Engineer: The target is bacterial large ribosomal subunit protein uL18: MATARDRKRKKIRAKISGTSTRPRLSVFKSNTAIYAQLIDDEKASTLVSASGSDAGKVGQEIAKKAIAKKINKIVFDRGGYIYTGKILALAEGARKAGLKF

The starting antibody Fv, numbered sequentially along each chain (H: heavy, L: light, target unprefixed), is: VH: QVQLQQWGAGLLKPSETLSLTCAVYGGSRGIIVISWIRQPPGKGLEWIGEIFNNGHPTYNPSLKSRVTISVDTSKNQFSLKLSSVTAADTAVYYCARLSKDGNGTFYENWGQGTLVTVSS VL: DVVMTQSPLSLPVTPGEPASISCRSSQSLLGDDGYYSLDWYLQKPGQSPQLLIYLVSNRFSGVPDRFSGSGSGTDFTLKISRVEAEDVGVYYCMQGVGGQYTFGQGTKVEIK

Structure prediction before any mutation:
């Protein structure tokens, strides 16, 4: 049987989904780094990824990689994080580098 | 749901390379972050490093010169190599998956542990 | 490096009695998000560690409510309101600031 936490994660995933032309920007913050992926949920594949300790630079890097693949629109999945600190910095870096979301 | 299974050789001679593998089953299609953590017999836990499932490792500075953590993304298999082992590297080695809940980040899933003994 | 110091290192308890474990860090554990990055793990005999509490005071799913955590800054406490036989093992605090993870030395809880 699924826990309440498992049900919440499934509900969030059902609402946020990416495609090859508008992939999902997924983020994960550890104490050592921030990790980002652009995911095509229809193909269950990662299109590009970036990571590092500077969230703004990670945002810029993932955006540059996406644009090189002619992807400029994405769906942002902040993964349940509060939109402050490193998560905000990553999003701002991605927007400044040209991603639309 | 998520299960971690680990394997590798448990008996080494000094100067050899420790090599362990951790497979992740039942994980999501998204970001997977795996750490290696060790525990010398009768002692506490020491974090070795972590790796993102697209191959960007971060290491404990005290071990960085001898450690390599890697991933085979096609199999969701994560590897630890520790070169030039000595008796001080005798420990139970765990892989563990880092999860999040809200702003909390923690080790939710742990492998069963692998005892590695380095003969003196 | 952040040094985590636990006390006591050995804690014999009588079942039904309370227990308290202290964890002190060499620097503040306050993260950039305003949360203290301090977790508690239990390693029962012969088992892998398991999460009890994250972010100082949040009980992980399935952890009994007799476990509680508190603290701020550099000083943190795990409390067990009534120890049960299944609570024996080694308790570790873990910090997550400073770009790596470090554990306290562990507190061995055992029935006396």
């Amino acid at each position: 049987m699924a826990t309440a936490r498992d049900r919440k994660r499934k509900k969030i995933r059902a609402k946020i989904s990416g495609t090859s032309t508008r992939p999902r920007l997924s983020v994960f913050k550890s104490n050592t780094a921030i990790y980002a992926q652009l995911i095509d949920d229809e193909k269950a594949s990662t299109l590009v990824s970036a990571s590092g300790s500077d969230a703004g630079k990670v945002g810029q890097e993932i955006a540059k990689k996406a644009i090189a693949k002619k992807i400029n629109k994405i769906v942002f999945d902040r993964g349940g994080y509060i939109y402050t600190g490193k998560i905000l910095a990553l999003a701002e870096g991605a927007r400044k580098a040209g991603l639309k979301f | 749901q998520v299960q971690l299974q680990q394997w590798g050789a448990g008996l080494l001679k000094p100067s050899e390379t420790l090599s362990l593998t951790c497979a992740v089953y039942g994980g999501s299609r998204g970001i997977i972050v795996i750490s290696w953590i060790r525990q010398p017999p009768g002692k506490g836990l020491e974090w070795i490093g972590e790796i993102f499932n697209n191959g960007h490792p971060t290491y404990n500075p005290s071990l960085k010169s001898r450690v390599t953590i890697s991933v085979d993304t096609s199999k969701n298999q994560f590897s630890l190599k520790l070169s030039s082992v000595t008796a001080a590297d005798t420990a139970v080695y765990y892989c563990a998956r880092l999860s999040k809940d809200g702003n909390g980040t923690f080790y939710e899933n742990w492998g069963q542990g692998t005892l590695v003994t380095v003969s003196s | 490096d952040v040094v985590m110091t636990q006390s006591p290192l050995s804690l014999p308890v009588t079942p039904g009695e309370p227990a308290s474990i202290s964890c002190r860090s060499s620097q503040s554990l306050l993260g950039d998000d305003g949360y203290y990055s301090l977790d508690w793990y239990l390693q029962k005999p012969g088992q892998s560690p398991q999460l009890l509490i994250y972010l100082v005071s949040n009980r992980f799913s399935g952890v009994p409510d007799r476990f509680s955590g508190s603290g701020s800054g550099t000083d943190f406490t795990l409390k067990i309101s009534r120890v049960e036989a299944e609570d024996v093992g080694v308790y570790y605090c873990m910090q997550g600031v400073g770009g790596q993870y470090t554990f306290g030395q562990g507190t061995k809880v055992e029935i006396k």

Analyst: All structures and binding changes here are computed predictions, not laboratory measurements.

Engineer: Do H:G30S, H:V33I, H:E108L and L:Y35E together do anything to binding at all?

Analyst: Yes, they greatly weaken predicted binding. In the starting design, H:V33 rests against the target's F28 and Y35, H:E108 forms a salt bridge with R5, L:Y35 contacts I82, and H:G30 grazes Q37 and I39. The variant has no reliable pose, so its contacts are unknown and no single substitution can be blamed. The start remains the reference, the design that new substitutions build on.

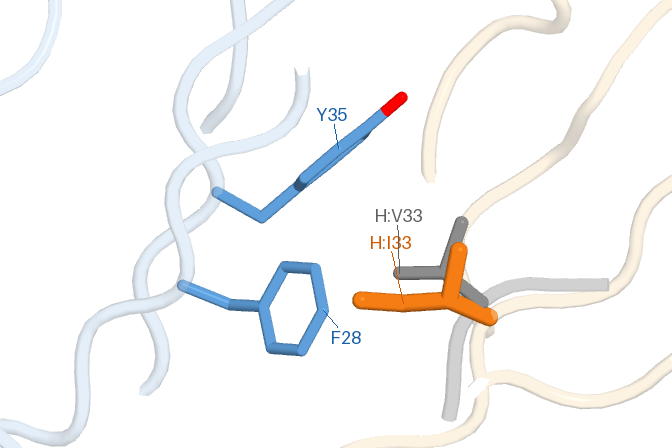
H:V33I is overlaid on the starting pose beside F28 and Y35, with the old side chain gray, the new one orange and target residues blue. Here and below, any dashes link polar atoms that lie close in one sampled model; the discussion ignores those that don't recur across predictions.

Engineer: How do H:E50P, H:N53D, H:L98M and H:G102I affect recognition of the target?

Analyst: Predicted recognition suffers badly, and the antibody cannot be placed with confidence. H:E50 in CDR-H2 normally hydrogen-bonds to S30, T32 and Y35, while H:L98 lies against F28 and S30. The other two positions make only glancing contact. Proline cannot supply glutamate's hydrogen bonds, which may contribute. The reference stays.

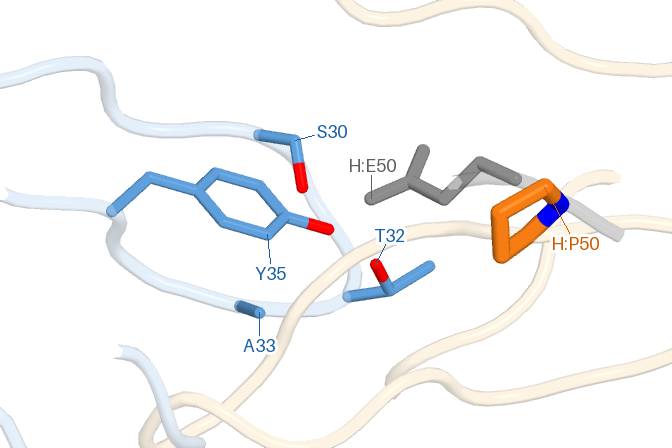
H:E50P is overlaid on the reference pose near S30, T32 and Y35.

Engineer: With H:E50G, H:F106W, L:D32E and L:G96L, would you call the binder stronger or weaker?

Analyst: Much weaker in the prediction, so none is kept. Glycine removes the H:E50 side chain and its hydrogen-bonding capacity. The substitutions also affect L:D32, which pairs with K29, L:G96, whose backbone bonds to N31, and H:F106, which brushes R5. Losing the glutamate is again a plausible cause, but there is no dependable pose to check.

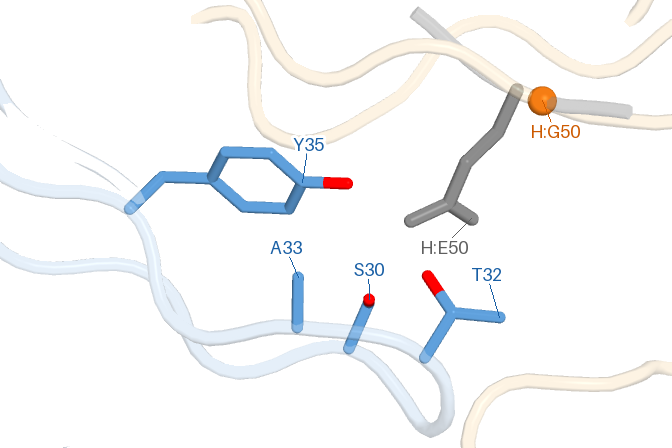
H:E50G is superimposed on the reference pose beside S30, T32 and Y35.

Engineer: Should H:S99L and H:G102L go into the affinity-maturation round?

Analyst: No, they seem to undermine modelled binding. Before and after, these CDR-H3 positions only skim the target, H:99 at F28 and H:102 at G80 and Y81. The leucines add bulk without gaining packing, and the contacts don't explain the loss.

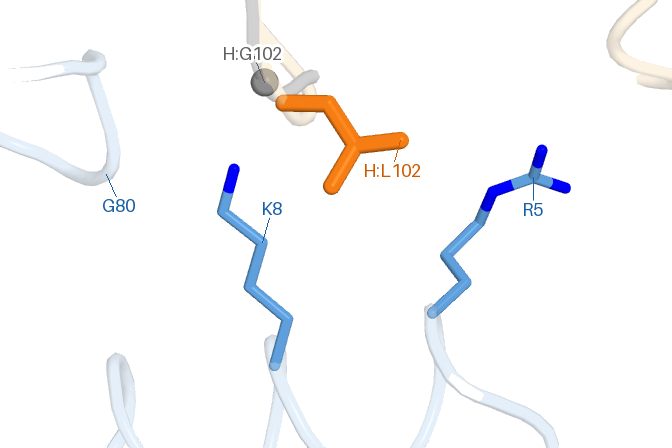
H:G102L is shown with R5, K8 and G80.

Engineer: What are H:R29F and H:K100H likely to do to binding?

Analyst: Likely enhance it, by a large predicted margin. In CDR-H1, H:R29 contacts only A44, whereas phenylalanine covers I39, A44 and S45, a largely nonpolar patch that probably suits a ring better than a charge. In CDR-H3, histidine keeps lysine's packing against F28 and Y81, gives up G79 and adds a hydrogen bond to Y81. Its backbone bond moves from R9 to R5. Elsewhere, contacts with I82 and the bond from H:N54 to S49 disappear. Neither substitution can take sole credit, and both enter the new reference.

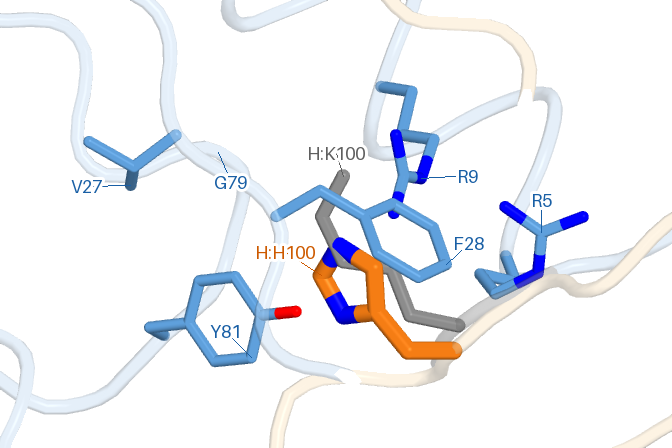
H:K100H is shown among R5, R9, F28, G79 and Y81.

Engineer: What's the likely effect of H:T105N?

Analyst: A predicted gain in binding. Threonine at this CDR-H3 position hydrogen-bonds to the backbone of K29. Asparagine keeps that bond, adds one to the backbone of N31 and nestles against S30. Its amide reaches farther and can both donate and accept, which probably suits this stretch of backbone. New bonds also link the H:I31 backbone to Q37 and L:Y101 to N31. This design becomes the reference.

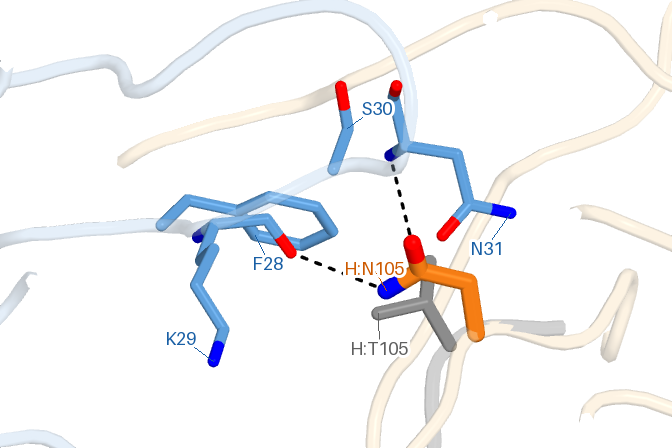
H:T105N is shown alongside K29, S30 and N31.

Engineer: Do H:F29D and L:S61G change binding at all?

Analyst: Yes, they are expected to weaken it, so the reference stands. Aspartate exchanges the ring's packing against I39, A44 and S45 for a salt bridge to R13. The H:I31 bond to Q37 goes, and H:R97 comes near the similarly charged R5. L:61 hardly meets the target either way, suggesting that the salt bridge is a poor trade for the packing.

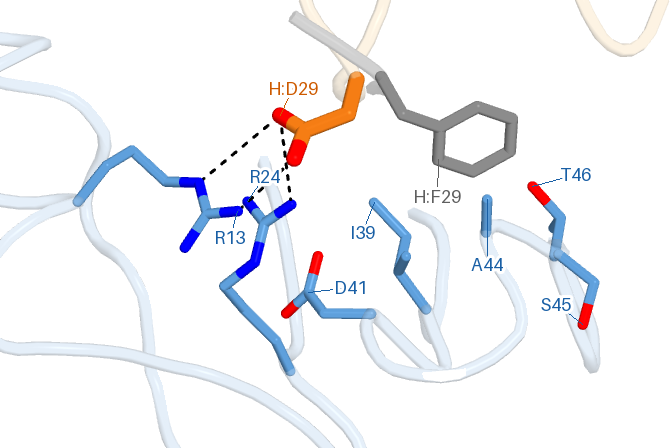
H:F29D is shown with R13, I39, A44 and S45.

Engineer: Could you help me understand what H:I31N, H:L98P, H:N105Q and L:G96N do to recognition?

Analyst: Modelled recognition suffers greatly, and the design is dropped. H:I31 spans the target's strands at S26, V27, F28, Y35 and Q37. Asparagine makes hydrogen bonds there but packs against only S26 and F28. H:Q105 still touches S30 but loses the backbone bonds to K29 and N31. H:P98 retains F28, and L:N96 adds packing against N31. New polar contacts apparently fail to cover the losses.

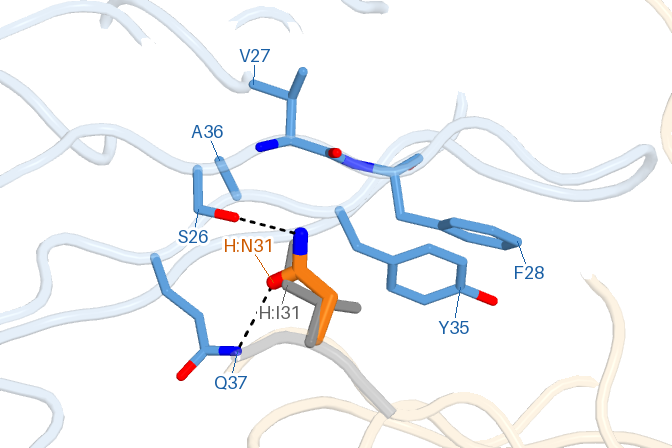
H:I31N is shown against S26, V27, F28, Y35 and Q37.

Engineer: Would H:N54P, H:N105G, H:E108T and L:G96R make a stronger or weaker binder?

Analyst: Far weaker, as computed. H:P54 loses asparagine's hydrogen bond to Q37 and lies against T46 and S49. H:G105 offers only a backbone bond to N31, leaving K29 and S30. L:R96 touches N31 but loses its backbone bond there. H:T108 removes a negative charge near D6, but any relief seems outweighed. The reference is unchanged.

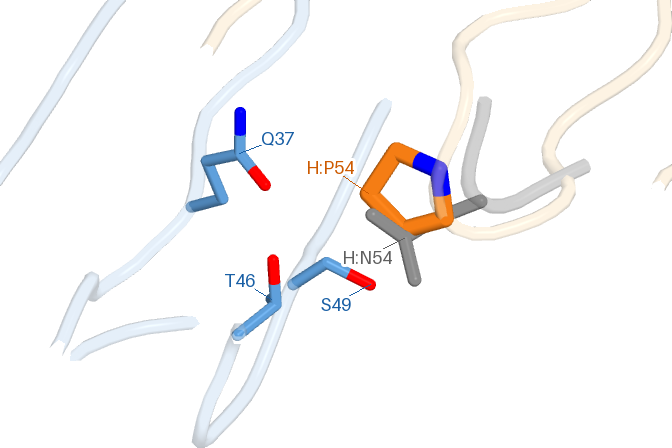
H:N54P is shown near Q37, T46 and S49.

Engineer: Do H:V33T and H:N54Q belong in the maturation round?

Analyst: No, they seem to reduce predicted binding. Threonine is about valine's size but more polar, and it keeps F28 while losing Y35. H:Q54 rests against T46 and S49 without asparagine's bond to Q37, and the H:I31 bond to Q37 also goes. Either substitution could be responsible.

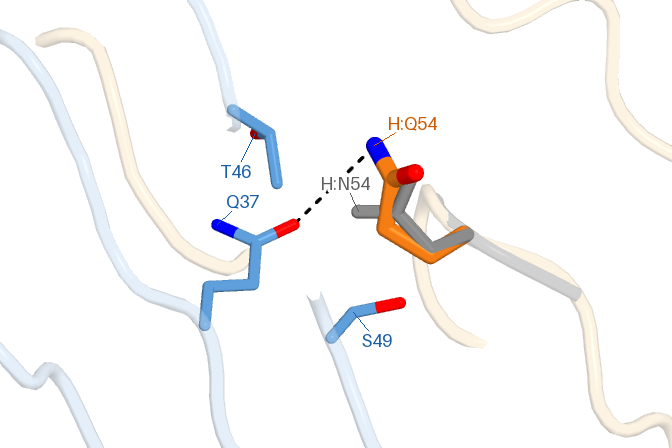
H:N54Q is shown with Q37, T46 and S49.

Engineer: What are H:H100K and H:N105I likely to do?

Analyst: Likely diminish binding sharply, according to the prediction. Lysine still lies against F28 and Y81, but bonds to the G79 backbone instead of Y81. Isoleucine touches K29 and S30, yet its side chain cannot hydrogen-bond to the target's backbone. This suggests that filling the space at H:105 is not enough, although the two effects aren't separated. Neither is kept.

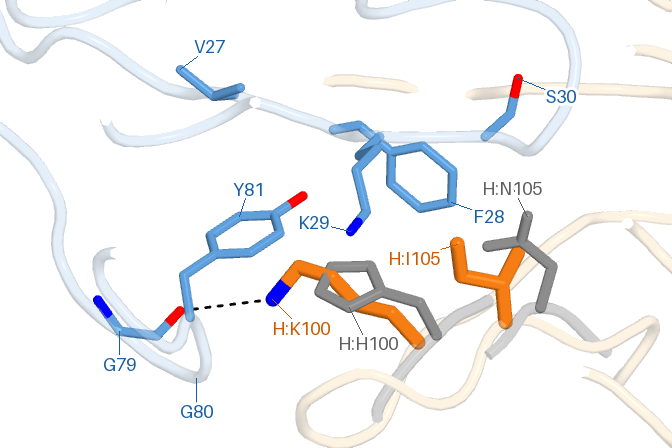
H:H100K and H:N105I are shown with F28, K29, S30, G79 and Y81.

Engineer: What's the likely effect of H:N53H, H:N54Q, H:H56Y and H:H100K?

Analyst: Likely no real change in computed binding, so the reference stays. H:H53 preserves the bond to Q37, while H:Q54 loses its own. H:K100 again trades the Y81 bond for one to G79, and its backbone bonds to R5. H:Y56 gives up a hydrogen bond to S51 but spreads across A33, S51 and G52. That wider packing, along with new R5 contacts from H:F106 and H:E108, may offset the losses.

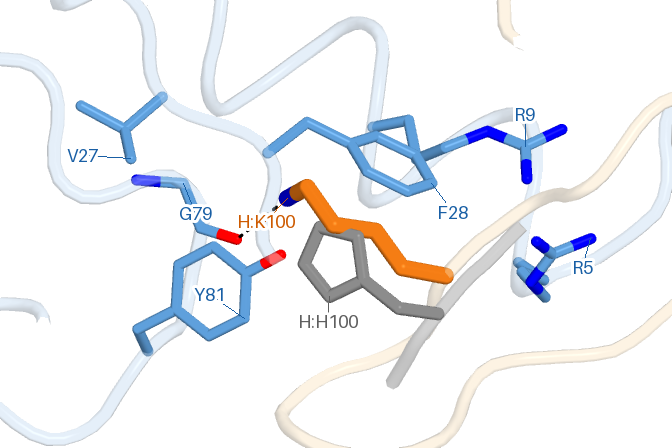
H:H100K is shown beside R5, F28, G79 and Y81.

Engineer: Does H:H100W do anything to binding?

Analyst: Yes, it weakens predicted binding, and histidine stays. Tryptophan keeps F28 and reaches K29 and I87, but loses both packing and hydrogen bonding with Y81. H:I31 also loses its Y35 contact and its Q37 bond. The larger ring probably fits less well, unsettling other parts of the interface.

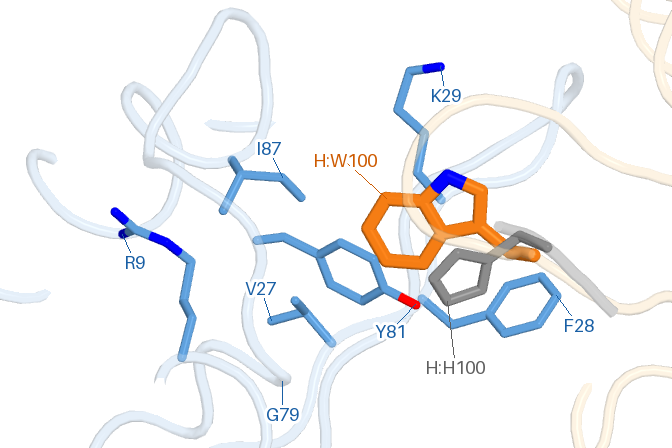
H:H100W is shown among F28, K29, Y81 and I87.

Engineer: How does recognition respond to H:I31M, H:F52N, H:D101P and L:Y101R?

Analyst: It suffers severely in the prediction, with no trustworthy pose. In the reference, H:I31 and H:F52 both press against Y35 and Q37, among other strand residues, L:Y101 bonds to N31, and H:D101 only grazes R5. Changing several well-seated side chains at once may remove too much support, but the cause is unresolved. The reference holds.

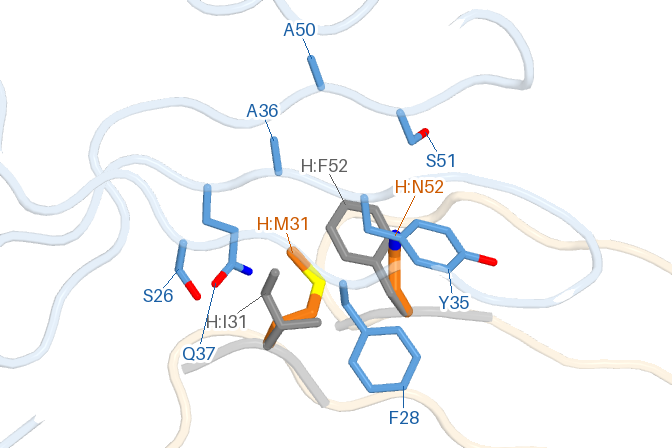
H:I31M and H:F52N are overlaid on the reference pose near F28, Y35, Q37 and S51.

Engineer: If H:N53Y and L:S37E were made, would the binder be stronger or weaker?

Analyst: Much weaker, as modelled, so both are discarded. Tyrosine leans against Q37 and T46 in place of asparagine's hydrogen bond to Q37. H:I31 and H:N54 lose their Q37 bonds too, so the ring may disrupt that polar cluster. L:37 only brushes N31 in either form, though its new charge could also matter.

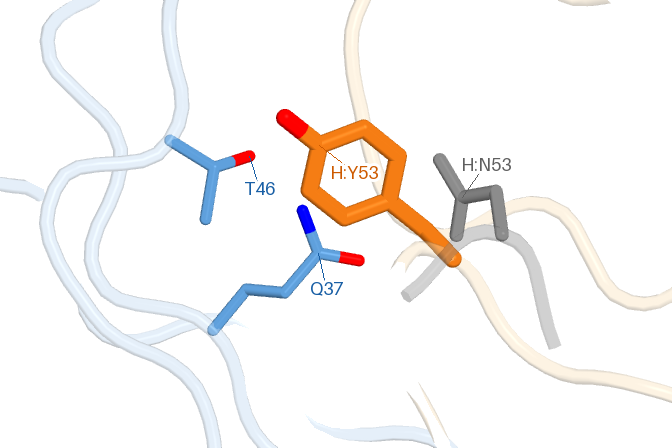
H:N53Y is shown next to Q37 and T46.

Engineer: Should H:H56F, H:Y107F, L:D33N and L:G96M go into the maturation round?

Analyst: Yes, they seem to boost predicted binding, and this design becomes the reference. H:F56 exchanges histidine's S51 hydrogen bond for broader packing over A33, S51 and G52, small residues that plausibly leave room for a flat ring. L:M96 keeps the backbone bond to N31 and adds packing there. Neither H:F107 nor L:N33 makes a steady contact. H:T58 gains a bond to T32, H:N105 shifts its N31 bond from backbone to side chain, and L:Y101 loses its N31 bonds. The added packing may explain the gain, but no substitution is isolated.

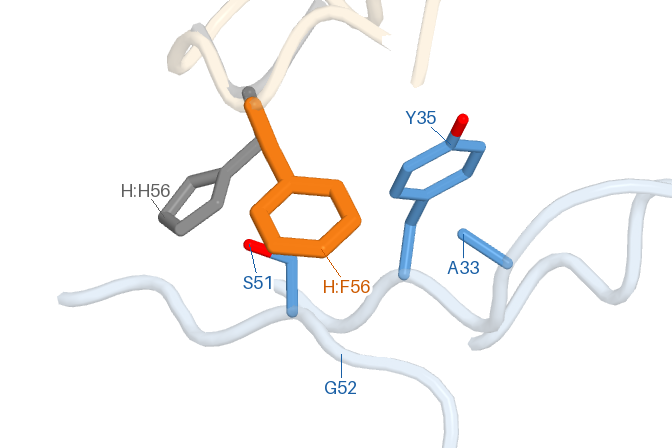
H:H56F is shown with A33, Y35, S51 and G52.

Engineer: What are H:F29Y, H:H100K, H:N105T and L:M96G likely to do to binding?

Analyst: Likely diminish it, with a large predicted loss, so none is adopted. H:Y29 gains a hydrogen bond to D41 but loses S45. The other three restore starting residues: H:K100 lacks the Y81 bond, H:T105 touches F28 without bonding to K29 or N31, and L:G96 keeps only its backbone bond to N31. Those reversals could account for the result, leaving tyrosine's own effect uncertain.

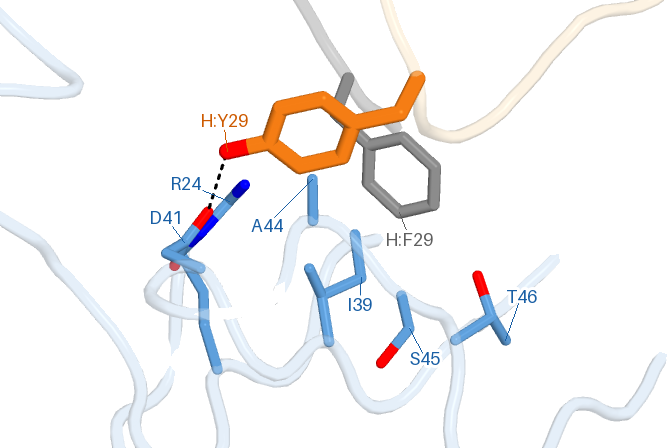
H:F29Y is shown near I39, D41, A44 and S45.

Engineer: Which design is best overall?

Analyst: The one carrying H:R29F, H:H56F, H:K100H, H:T105N, H:Y107F, L:D33N and L:G96M. It has a confidently modelled interface and is predicted to bind far better than the start: VH: QVQLQQWGAGLLKPSETLSLTCAVYGGSFGIIVISWIRQPPGKGLEWIGEIFNNGFPTYNPSLKSRVTISVDTSKNQFSLKLSSVTAADTAVYYCARLSHDGNGNFFENWGQGTLVTVSS VL: DVVMTQSPLSLPVTPGEPASISCRSSQSLLGDNGYYSLDWYLQKPGQSPQLLIYLVSNRFSGVPDRFSGSGSGTDFTLKISRVEAEDVGVYYCMQMVGGQYTFGQGTKVEIK

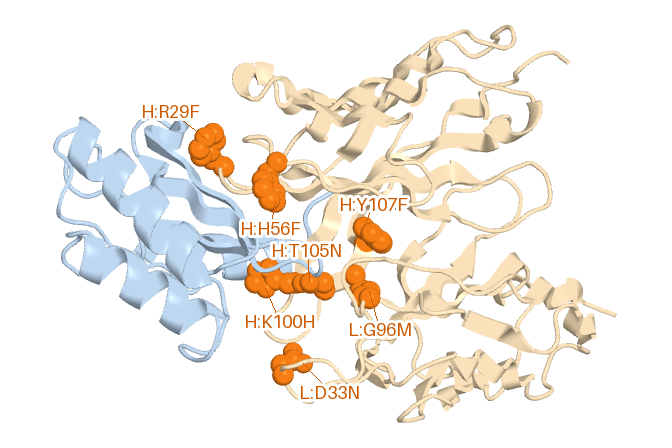
The whole final complex is shown with the target pale blue, the binder pale orange and side chains that differ from the start as orange spheres.

Engineer: What does this target want from a binder?

Analyst: The predictions favor nonpolar packing across its strands: H:I31 and H:V33 over F28 and Y35, H:L98 on F28, H:F52 on Y35, and phenylalanines at H:29 for the I39 patch and at H:56 beside S51 and G52. They also favor well-fitted polar groups: H:E50 for S30, T32 and Y35, H:N53 and H:N54 for Q37, H:H100 for Y81, and H:N105 for K29 and N31, with L:M96 packed alongside N31.

Single substitutions give the clearest evidence, favoring asparagine over threonine at H:105 and histidine over tryptophan at H:100. Combined substitutions argue more tentatively against a charge at H:29, polar replacements at H:31 or H:33, losing H:E50, tyrosine at H:53, and giving up the asparagine at H:105.